# Binder Design Against a Virion Structural Protein from Xanthomonadaceae

The target is a virion structural protein from Xanthomonadaceae; the sequence shown may be a single domain of it.

Target sequence: MSAAPFDVGLVITRLQAAGTDLRKIQGATDYAAVRSLQDFPAPCAYVLLGRDTATQTKTGTSLPGKQTPLQQALEVHFGVVVLARNYREQRGAQVSDVLRDLLGQVRNALLGWTPPVAGGRACQLVSGNLEDYDNATAMWIDVWQTQQIIKPEIRA

Starting binder, which serves as the first reference: MSEDFKNPFDIYILLFKGLRYGEKAEEKDPEKYSKKYEDFLDAMDRGDVEKALEIYLEFKKAVESQ

Predicted structure:
Amino acid sequence: MSAAPFDVGLVITRLQAAGTDLRKIQGATDYAAVRSLQDFPAPCAYVLLGRDTATQTKTGTSLPGKQTPLQQALEVHFGVVVLARNYREQRGAQVSDVLRDLLGQVRNALLGWTPPVAGGRACQLVSGNLEDYDNATAMWIDVWQTQQIIKPEIRA
Amino acid sequence: MSEDFKNPFDIYILLFKGLRYGEKAEEKDPEKYSKKYEDFLDAMDRGDVEKALEIYLEFKKAVESQ
Repeated sequence: MSAAPFDVGLVITRLQAAGTDLRKIQGATDYAAVRSLQDFPAPCAYVLLGRDTATQTKTGTSLPGKQTPLQQALEVHFGVVVLARNYREQRGAQVSDVLRDLLGQVRNALLGWTPPVAGGRACQLVSGNLEDYDNATAMWIDVWQTQQIIKPEIRA
Repeated sequence: MSEDFKNPFDIYILLFKGLRYGEKAEEKDPEKYSKKYEDFLDAMDRGDVEKALEIYLEFKKAVESQ
């Protein structure tokens, strides 16, 4: 769909092809199956669509009752949530090293990668935060930025 | 009001923290928190973010206060 929101499935496919140590890479809707912390297939990642914001609009002449052929460039944000688990043989410092390596792998796959969408641009890292951890589990979120151009598909 | 849940990342953060603190609260007092754990999951499933947050904060208090 030429006006649909950014397809984070493209990011999932890219990460799967990159050969990371992540056991599973899933989309936002997959959390509905999670009923306990043990259900996370760590090390894993979840790819989530964030906000998009119009940055440029080409405005044509509007006619009553007609759809104007418009184009909007959107600044698109998406997130990669990385979950790592400390197994009994690994302590917190070792979990930090595993998490660092996983993040490096994800960032190596995405930094500079241009999603195959209309008006796509190289992905740029916006921010990274350690959101939570304990002796068993760590959660990190990287926020990325790219671009997509949307336009109406068909005019009657 | 918790209107900062406009970002879909906040939903995943809430899920992860709610599971972590809920499991710990249930370990400390299963009779008090087993139903609340299910209530948290039900709230998440129906998209009731305000209720899920309320339950998460209860779990957090229980875990951090002993």

Every structure and every binding outcome below is a computed prediction; nothing here was measured in an assay.

## 1. K6L

When K6L is modeled, the complex with the target is predicted to be unaffected, so the reference stays as it is. Lys6 sits in the loop before the binder's first helix, where it makes only glancing contact with the target's Arg51. Leu6 makes no lasting contact at all. Probably the swap changes little because there is so little contact to lose.

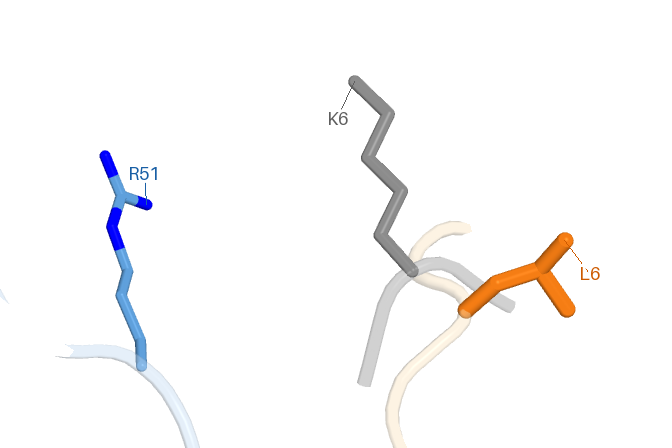
Close-up of K6L, with the old side chain in gray, the new one in orange and the target's Arg51 in blue. In every panel, a dashed line is a polar contact in that particular model; the text follows the consensus of the predictions, so the two can differ.

## 2. F9T

Were the binder to take on F9T, the predicted result would be an improvement in binding over the reference, and the swap is carried forward. Phe9, early in helix 1, lies against the target strand residues Leu48, Gly50, Phe78, Gly79, Ile141 and Val143. Thr9 is smaller and keeps only Leu48 and Ile141. Elsewhere, the binder's Leu15 gains Val34, Phe16 gains Tyr133, and Arg20 hydrogen-bonds to the backbone of Tyr133. Whether these gains outweigh the lost apolar contact is not something the contacts can settle.

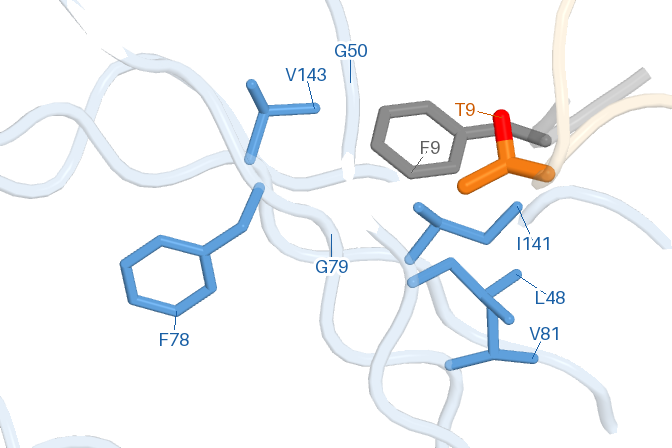
Close-up of F9T beside target residues Leu48, Gly50, Phe78, Gly79, Val81, Ile141 and Val143.

## 3. R20N

Against the target, R20N makes for a worse binder than the reference, by prediction, and is dropped. Arg20, on helix 1, packs against the target's Leu37 and Asp134, forms a salt bridge with Asp132 and hydrogen-bonds to the backbone of Tyr133. Asn20 has no dependable placement in the model. A likely reason is length: Asn is much shorter than Arg and may not reach the same partners.

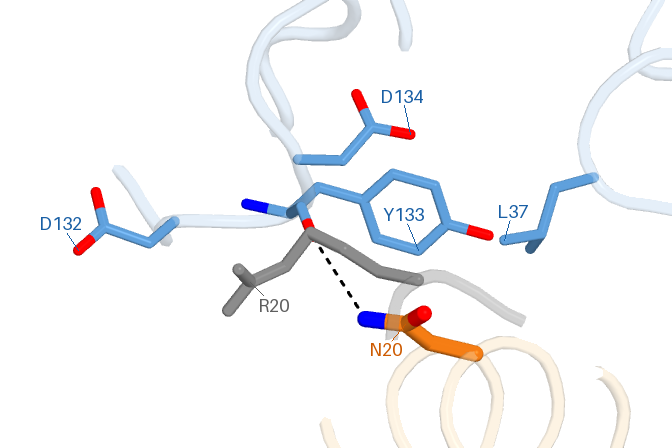
Close-up of R20N with target residues Leu37, Asp132, Tyr133 and Asp134.

## 4. Y12I/K17L

Seemingly, the Y12I/K17L variant's predicted affinity for the target is lower than that of the reference, which is kept. Both positions are on helix 1. Tyr12 packs on the target's Ala28, Tyr31, Tyr46 and Leu48, and its side chain hydrogen-bonds to the backbone of Gly27 and Ala28. Lys17 packs on Asp132 and forms a salt bridge with it. Neither Ile12 nor Leu17 settles into a reliable position. Both new side chains are purely apolar, so the loss of polar partners may contribute, but the pair cannot show which swap matters more.

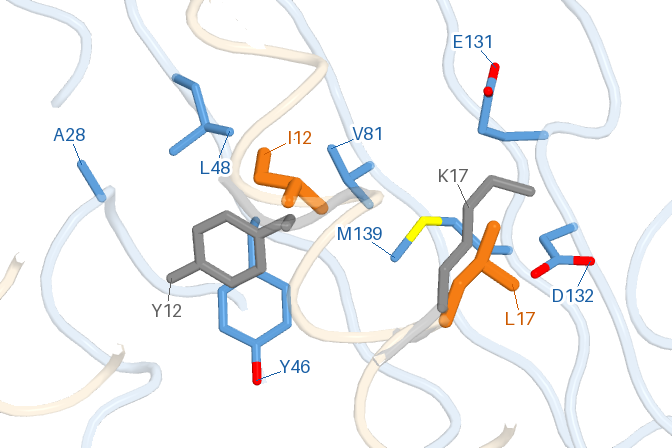
Close-up of Y12I/K17L, laid onto the earlier design's pose, with target residues Ala28, Tyr46, Leu48, Val81, Glu131, Asp132 and Met139.

## 5. F16L

For F16L, the predicted change in binding relative to the reference is a decrease, and the swap is not kept. Phe16, in the middle of helix 1, is surrounded by the target's Leu37, Leu83, Asp132, Tyr133, Thr137 and Met139. The model gives Leu16 no trustworthy position. Leu is also apolar, so the inference is that the site favors the larger, flat surface of an aromatic ring.

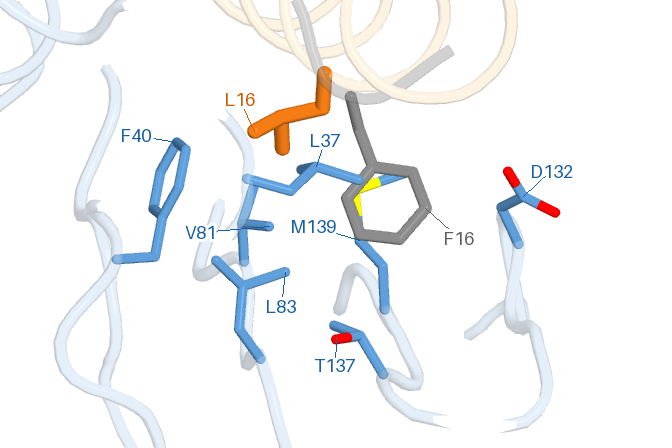
Close-up of F16L with target residues Leu37, Phe40, Val81, Leu83, Asp132, Thr137 and Met139.

## 6. L15Y

When L15Y is modeled, the complex with the target is predicted to be destabilized compared with the reference, which remains in place. Leu15, on helix 1, packs against the target's Tyr31, Val34 and Phe40. Tyr15 cannot be placed with confidence. Perhaps its bulky, rigid ring is hard to fit where the slimmer Leu sits.

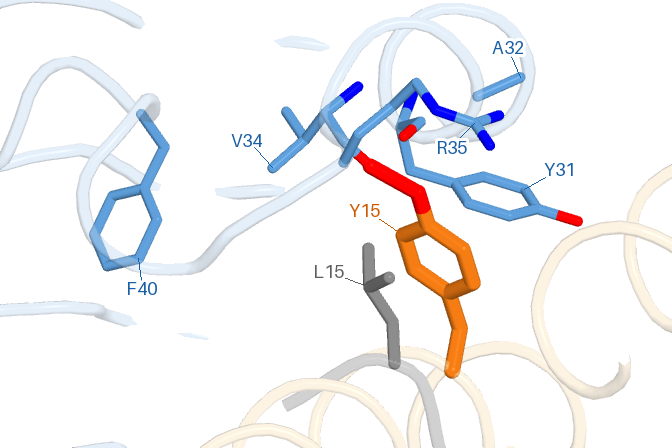
Close-up of L15Y with target residues Tyr31, Ala32, Val34, Arg35 and Phe40.

## 7. L15R

Were the binder to take on L15R, the predicted result would be an improvement in binding over the reference, and Arg15 is carried forward. In place of Leu15's apolar contacts with the target's Tyr31, Val34 and Phe40, Arg15 packs on Tyr31 and Ala32 and hydrogen-bonds to the backbone of Ala32 and Val34. It does so despite lying near the like-charged Arg35. The gain plausibly comes from a long, flexible, polar side chain that can satisfy backbone groups. Nearby, Phe16 gains Phe40, while Tyr12 loses its side-chain hydrogen bond to the backbone of Ala28 but gains a bond from its own backbone to Tyr31.

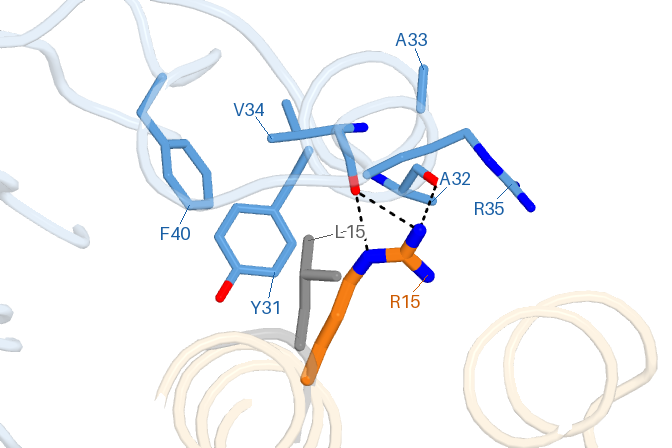
Close-up of L15R with target residues Tyr31, Ala32, Ala33, Val34, Arg35 and Phe40.

## 8. F16A/L41N

Against the target, F16A/L41N makes for a far worse binder than the reference, by prediction, and is dropped. Phe16 now packs on the target's Leu37, Phe40, Leu83, Asp132, Thr137 and Met139; Leu41, on helix 2, packs on Arg35. Neither replacement has a confident placement. Ala is tiny beside Phe, so an unfilled site at position 16 is a fair suspicion, though the pair does not isolate it.

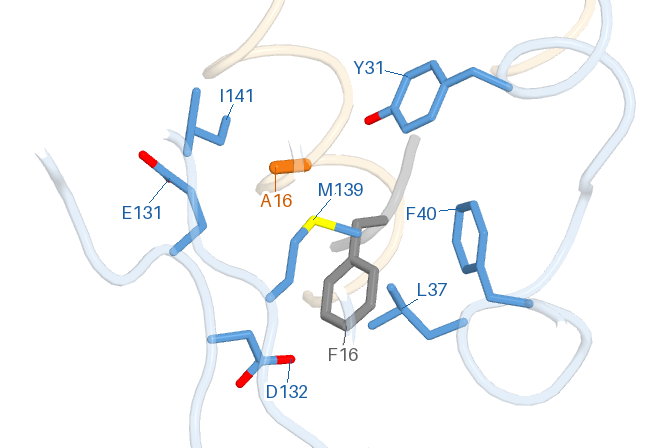
Close-up of F16A with target residues Tyr31, Leu37, Phe40, Glu131, Asp132, Met139 and Ile141.

## 9. Y12M/L19I

Seemingly, the Y12M/L19I variant's predicted affinity is lower than that of the reference, which stands. Met12 keeps the backbone hydrogen bond to the target's Tyr31 and packs on Tyr31, Tyr46, Leu48 and Val81, but loses Ala28. Leu19, further along helix 1, packs on Arg35, Ser36, Leu37 and Phe40; Ile19 gives up Phe40 and gains Val34. Other contacts fade too, among them Lys17's salt bridge with Asp132. Losing the aromatic ring at position 12 may hurt, but the two swaps cannot be separated.

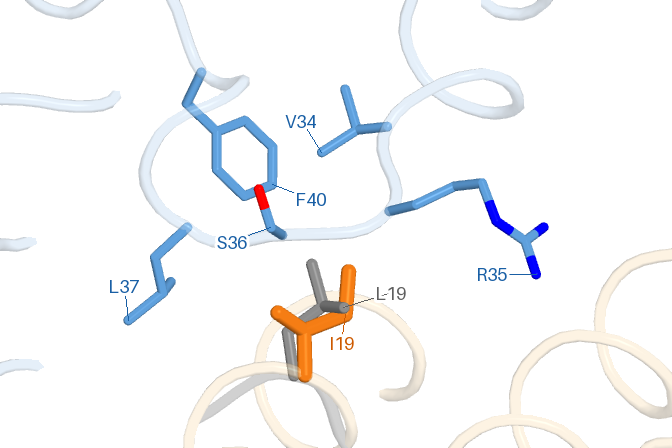
Close-up of L19I with target residues Val34, Arg35, Ser36, Leu37 and Phe40.

## 10. M44Y

For M44Y, the predicted change in binding relative to the reference is a decrease, and Met44 stays. This helix 2 residue has no lasting contact with the target, and Tyr44 only grazes Tyr31. The binder's Pro8 even picks up Arg51. Nothing in these contacts explains the loss.

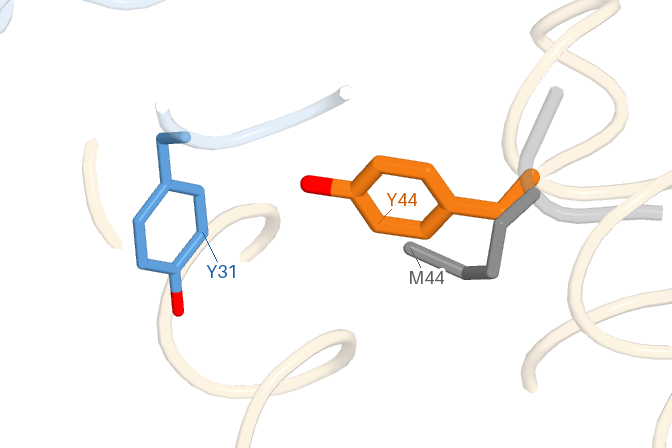
Close-up of M44Y with target residue Tyr31.

## 11. F16Y

When F16Y is modeled, the complex with the target is predicted to be unaffected, and the reference keeps Phe16. Tyr16 touches the same target residues as Phe16: Leu37, Phe40, Leu83, Asp132, Thr137 and Met139. Tyr retains the aromatic ring and adds only a hydroxyl, which probably explains why so little changes.

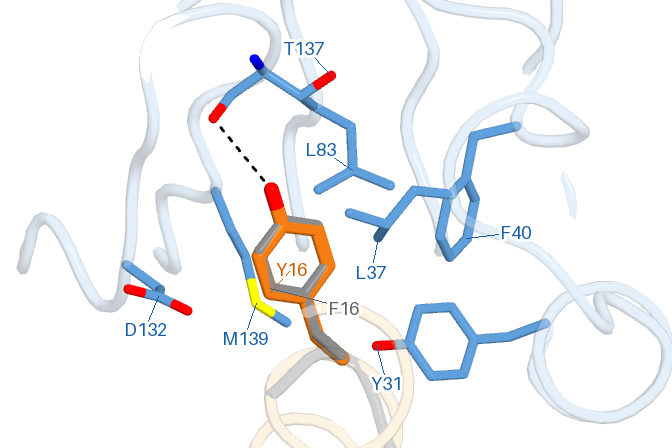
Close-up of F16Y with target residues Tyr31, Leu37, Phe40, Leu83, Asp132, Thr137 and Met139.

## 12. F16Y/L19M

Were the binder to take on F16Y/L19M, the predicted result would be an improvement in binding over the reference, and both swaps are carried forward. Tyr16 keeps its neighbors except Thr137. Met19 retains Leu19's contacts with the target's Arg35, Ser36, Leu37 and Phe40 and adds Val34, while the binder's Asp42 gains a salt bridge with Arg35. Since F16Y alone changes nothing, Met19 seems to matter, perhaps because its side chain is long and flexible. It could still depend on Tyr16, as L19M is not modeled alone.

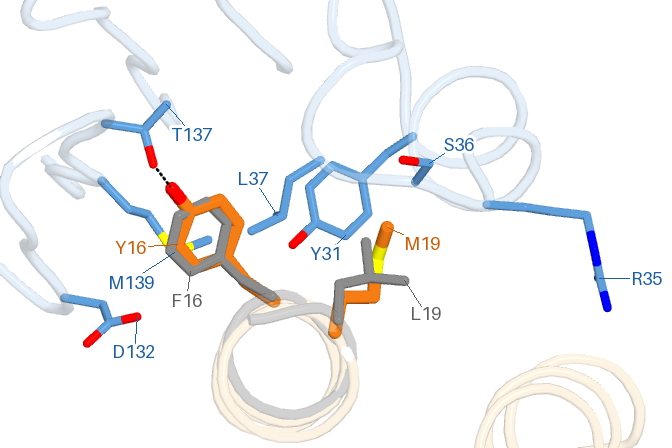
Close-up of F16Y/L19M with target residues Tyr31, Arg35, Ser36, Leu37, Asp132, Thr137 and Met139.

## 13. Y12E

Against the target, Y12E makes for a far worse binder than the reference, by prediction, and is rejected. Tyr12 packs on the target's Ala28, Tyr31 and Leu48, with its backbone hydrogen-bonded to Tyr31. Glu12 finds no dependable position. The likely problem is a negative charge, with no aromatic ring, placed among mostly apolar neighbors.

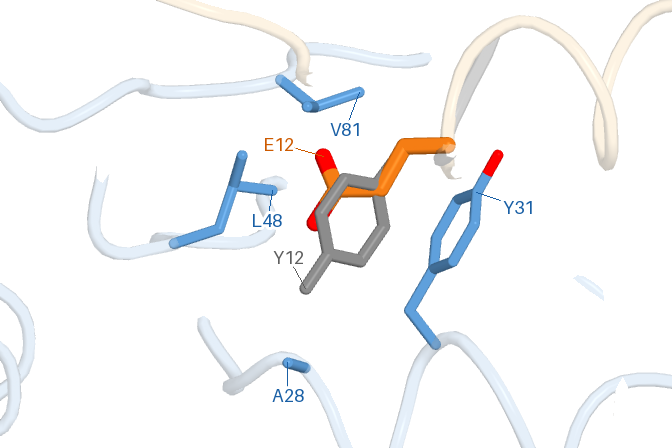
Close-up of Y12E, laid onto the earlier design's pose, with target residues Ala28, Tyr31, Leu48 and Val81.

## 14. R15K/R20Q

Seemingly, the R15K/R20Q variant's predicted affinity is the same as that of the reference, which is retained. Lys15 still packs on the target's Tyr31 and hydrogen-bonds to the backbone of Tyr31, Ala32 and Val34. Gln20 keeps Leu37 but loses Asp134 and the salt bridge with Asp132, and Lys17 loses its contacts with Asp132 as well. Lys may serve at position 15 because it is also long and positively charged; any cost of Gln20 could be masked by the pairing.

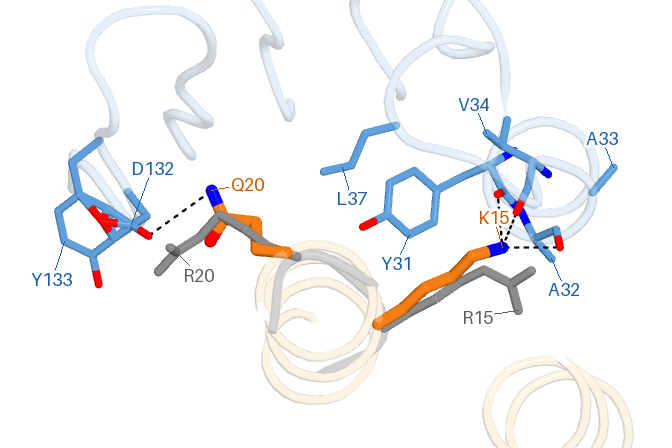
Close-up of R15K/R20Q with target residues Tyr31, Ala32, Ala33, Val34, Leu37, Asp132 and Tyr133.

## 15. Y16F/M19R

For Y16F/M19R, the predicted change in binding relative to the reference is a large decrease, and neither swap is kept. Tyr16 packs on the target's Leu37, Phe40, Leu83, Asp132 and Met139, and Met19 on Val34, Arg35, Ser36, Leu37 and Phe40. Both replacements lack a confident placement. Arg19 would bring positive charge toward the target's Arg35, a plausible source of trouble, but the pair leaves the blame unassigned.

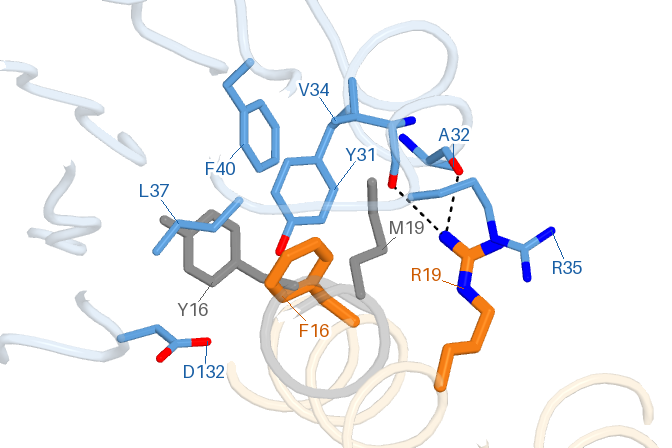
Close-up of Y16F/M19R with target residues Tyr31, Ala32, Val34, Arg35, Leu37, Phe40 and Asp132.

## 16. T9F

When T9F is modeled, the complex with the target is predicted to be stabilized relative to the reference, and Phe9 is carried forward. Thr9 by now only brushes the target's Ile141, whereas Phe9 packs on Leu48, Gly50, Phe78, Gly79 and Val143. Lys17 loses its salt bridge with Asp132. Greater apolar contact is the natural inference, yet the opposite swap also scored as a gain in the earlier background. The preference therefore seems to depend on the rest of the binder, and the contacts do not show how.

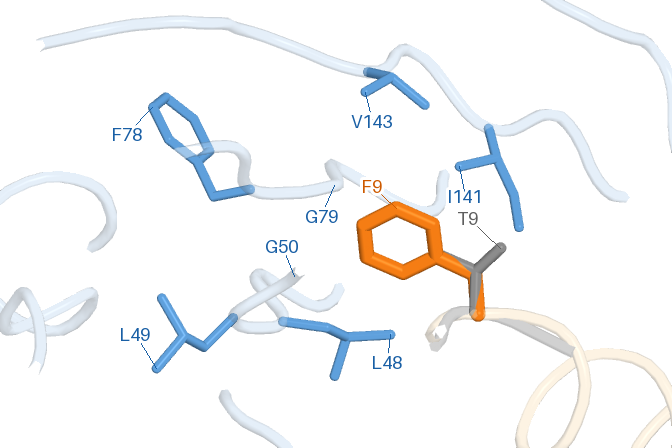
Close-up of T9F with target residues Leu48, Leu49, Gly50, Phe78, Gly79, Ile141 and Val143.

## 17. D10E/L41F

Were the binder to take on D10E/L41F, the predicted result would be no change in binding, and the reference stays. Asp10, on helix 1, has no lasting contact with the target, and neither does Glu10. On helix 2, Phe41 packs on Arg35 just as Leu41 does. The unchanged contacts fit the unchanged outcome.

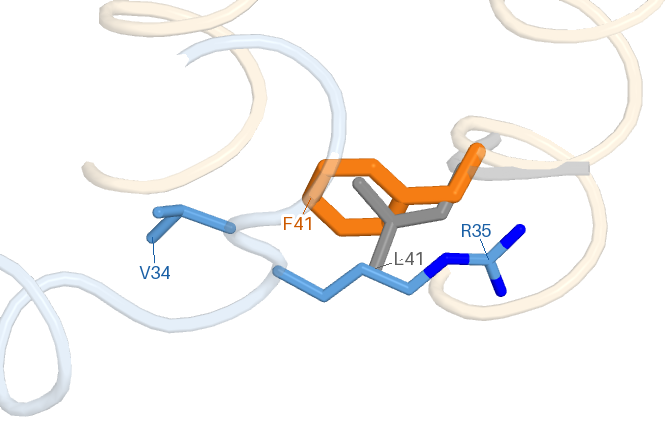
Close-up of L41F, from the D10E/L41F variant, with target residues Val34 and Arg35.

## 18. L41F

Against the target, L41F alone makes for an unchanged binder, by prediction, and Leu41 remains in the reference. Again Phe41 keeps the packing on the target's Arg35. Either apolar side chain apparently offers enough surface for this contact.

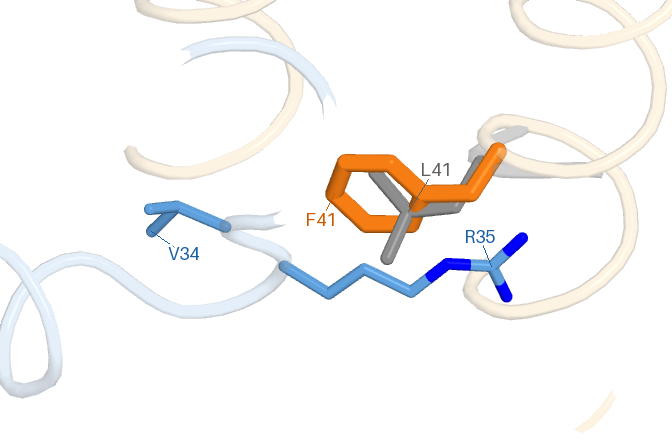
Close-up of L41F as a single swap, with target residues Val34 and Arg35.

## 19. N7D

Seemingly, the N7D variant's predicted affinity is the same as that of the reference, which is kept. Asn7, in the loop before helix 1, lightly touches the target's Arg51, and Asp7 loses even that. The binder's Lys24 gains a salt bridge with Asp134. The slight contact at position 7 probably leaves little at stake.

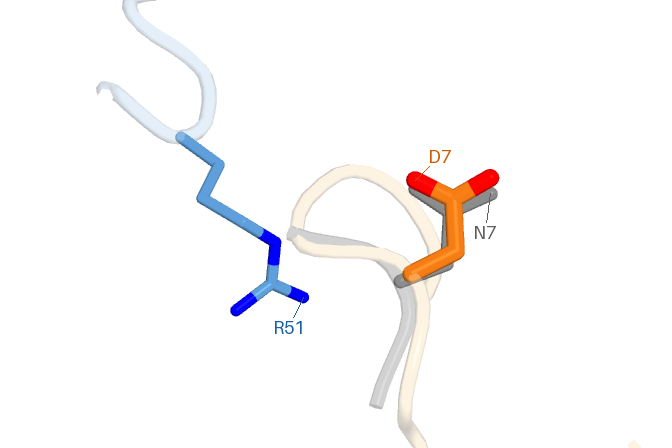
Close-up of N7D with target residue Arg51.

## The final design

The best design is the reference set by T9F. It differs from the starting binder by L15R, F16Y and L19M, since position 9 has returned to Phe, and it is predicted to bind far better than the start.

Final sequence: MSEDFKNPFDIYILRYKGMRYGEKAEEKDPEKYSKKYEDFLDAMDRGDVEKALEIYLEFKKAVESQ

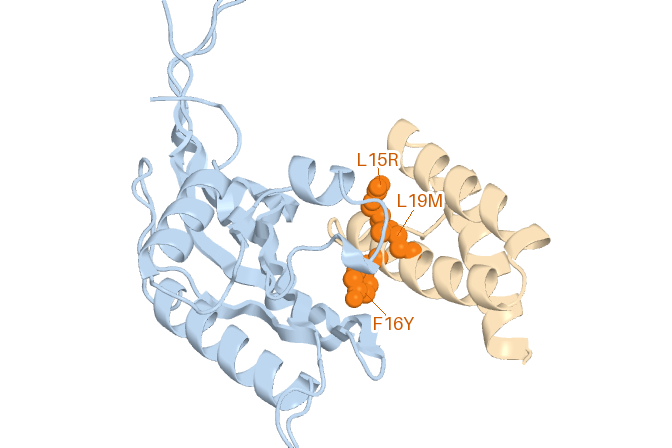
The whole final complex, with the target in pale blue, the binder in pale orange and the side chains that differ from the start as orange spheres.

## What this target wants from a binder

The predictions favor a binder whose first helix carries most of the interface. Position 12 calls for Tyr against the target's Ala28, Tyr31 and Leu48: Glu is strongly disfavored, and Ile and Met appear only in losing pairs. Position 16 needs an aromatic ring among Leu37, Phe40, Leu83 and Met139. Phe and Tyr are interchangeable when swapped alone, Leu is worse, and Ala belongs to a far worse pair.

Position 15 suits a long, flexible, positively charged side chain that reaches the backbone near Ala32 and Val34. Arg is favored over Leu, Lys looks tolerable, and Tyr is best avoided. At position 19, Met is the most promising choice, though its benefit is seen only alongside Tyr16; Arg there is a risk next to Arg35. Position 9 favors Phe in the final background, but Thr did better in the first one, so it merits retesting whenever its surroundings change.

The target's acidic residues Asp132 and Asp134 suit a basic side chain at position 20. Asn is disfavored there, while Gln passes only in a pair. On helix 2, acidic residues at 38, 42 and 45 pair with the target's Arg35 in the final model, though none is tested by a swap. Leu or Phe serves equally at 41, and Tyr at 44 is best avoided for reasons the contacts do not reveal. Positions 6, 7 and 10 appear to offer little leverage with the swaps tried.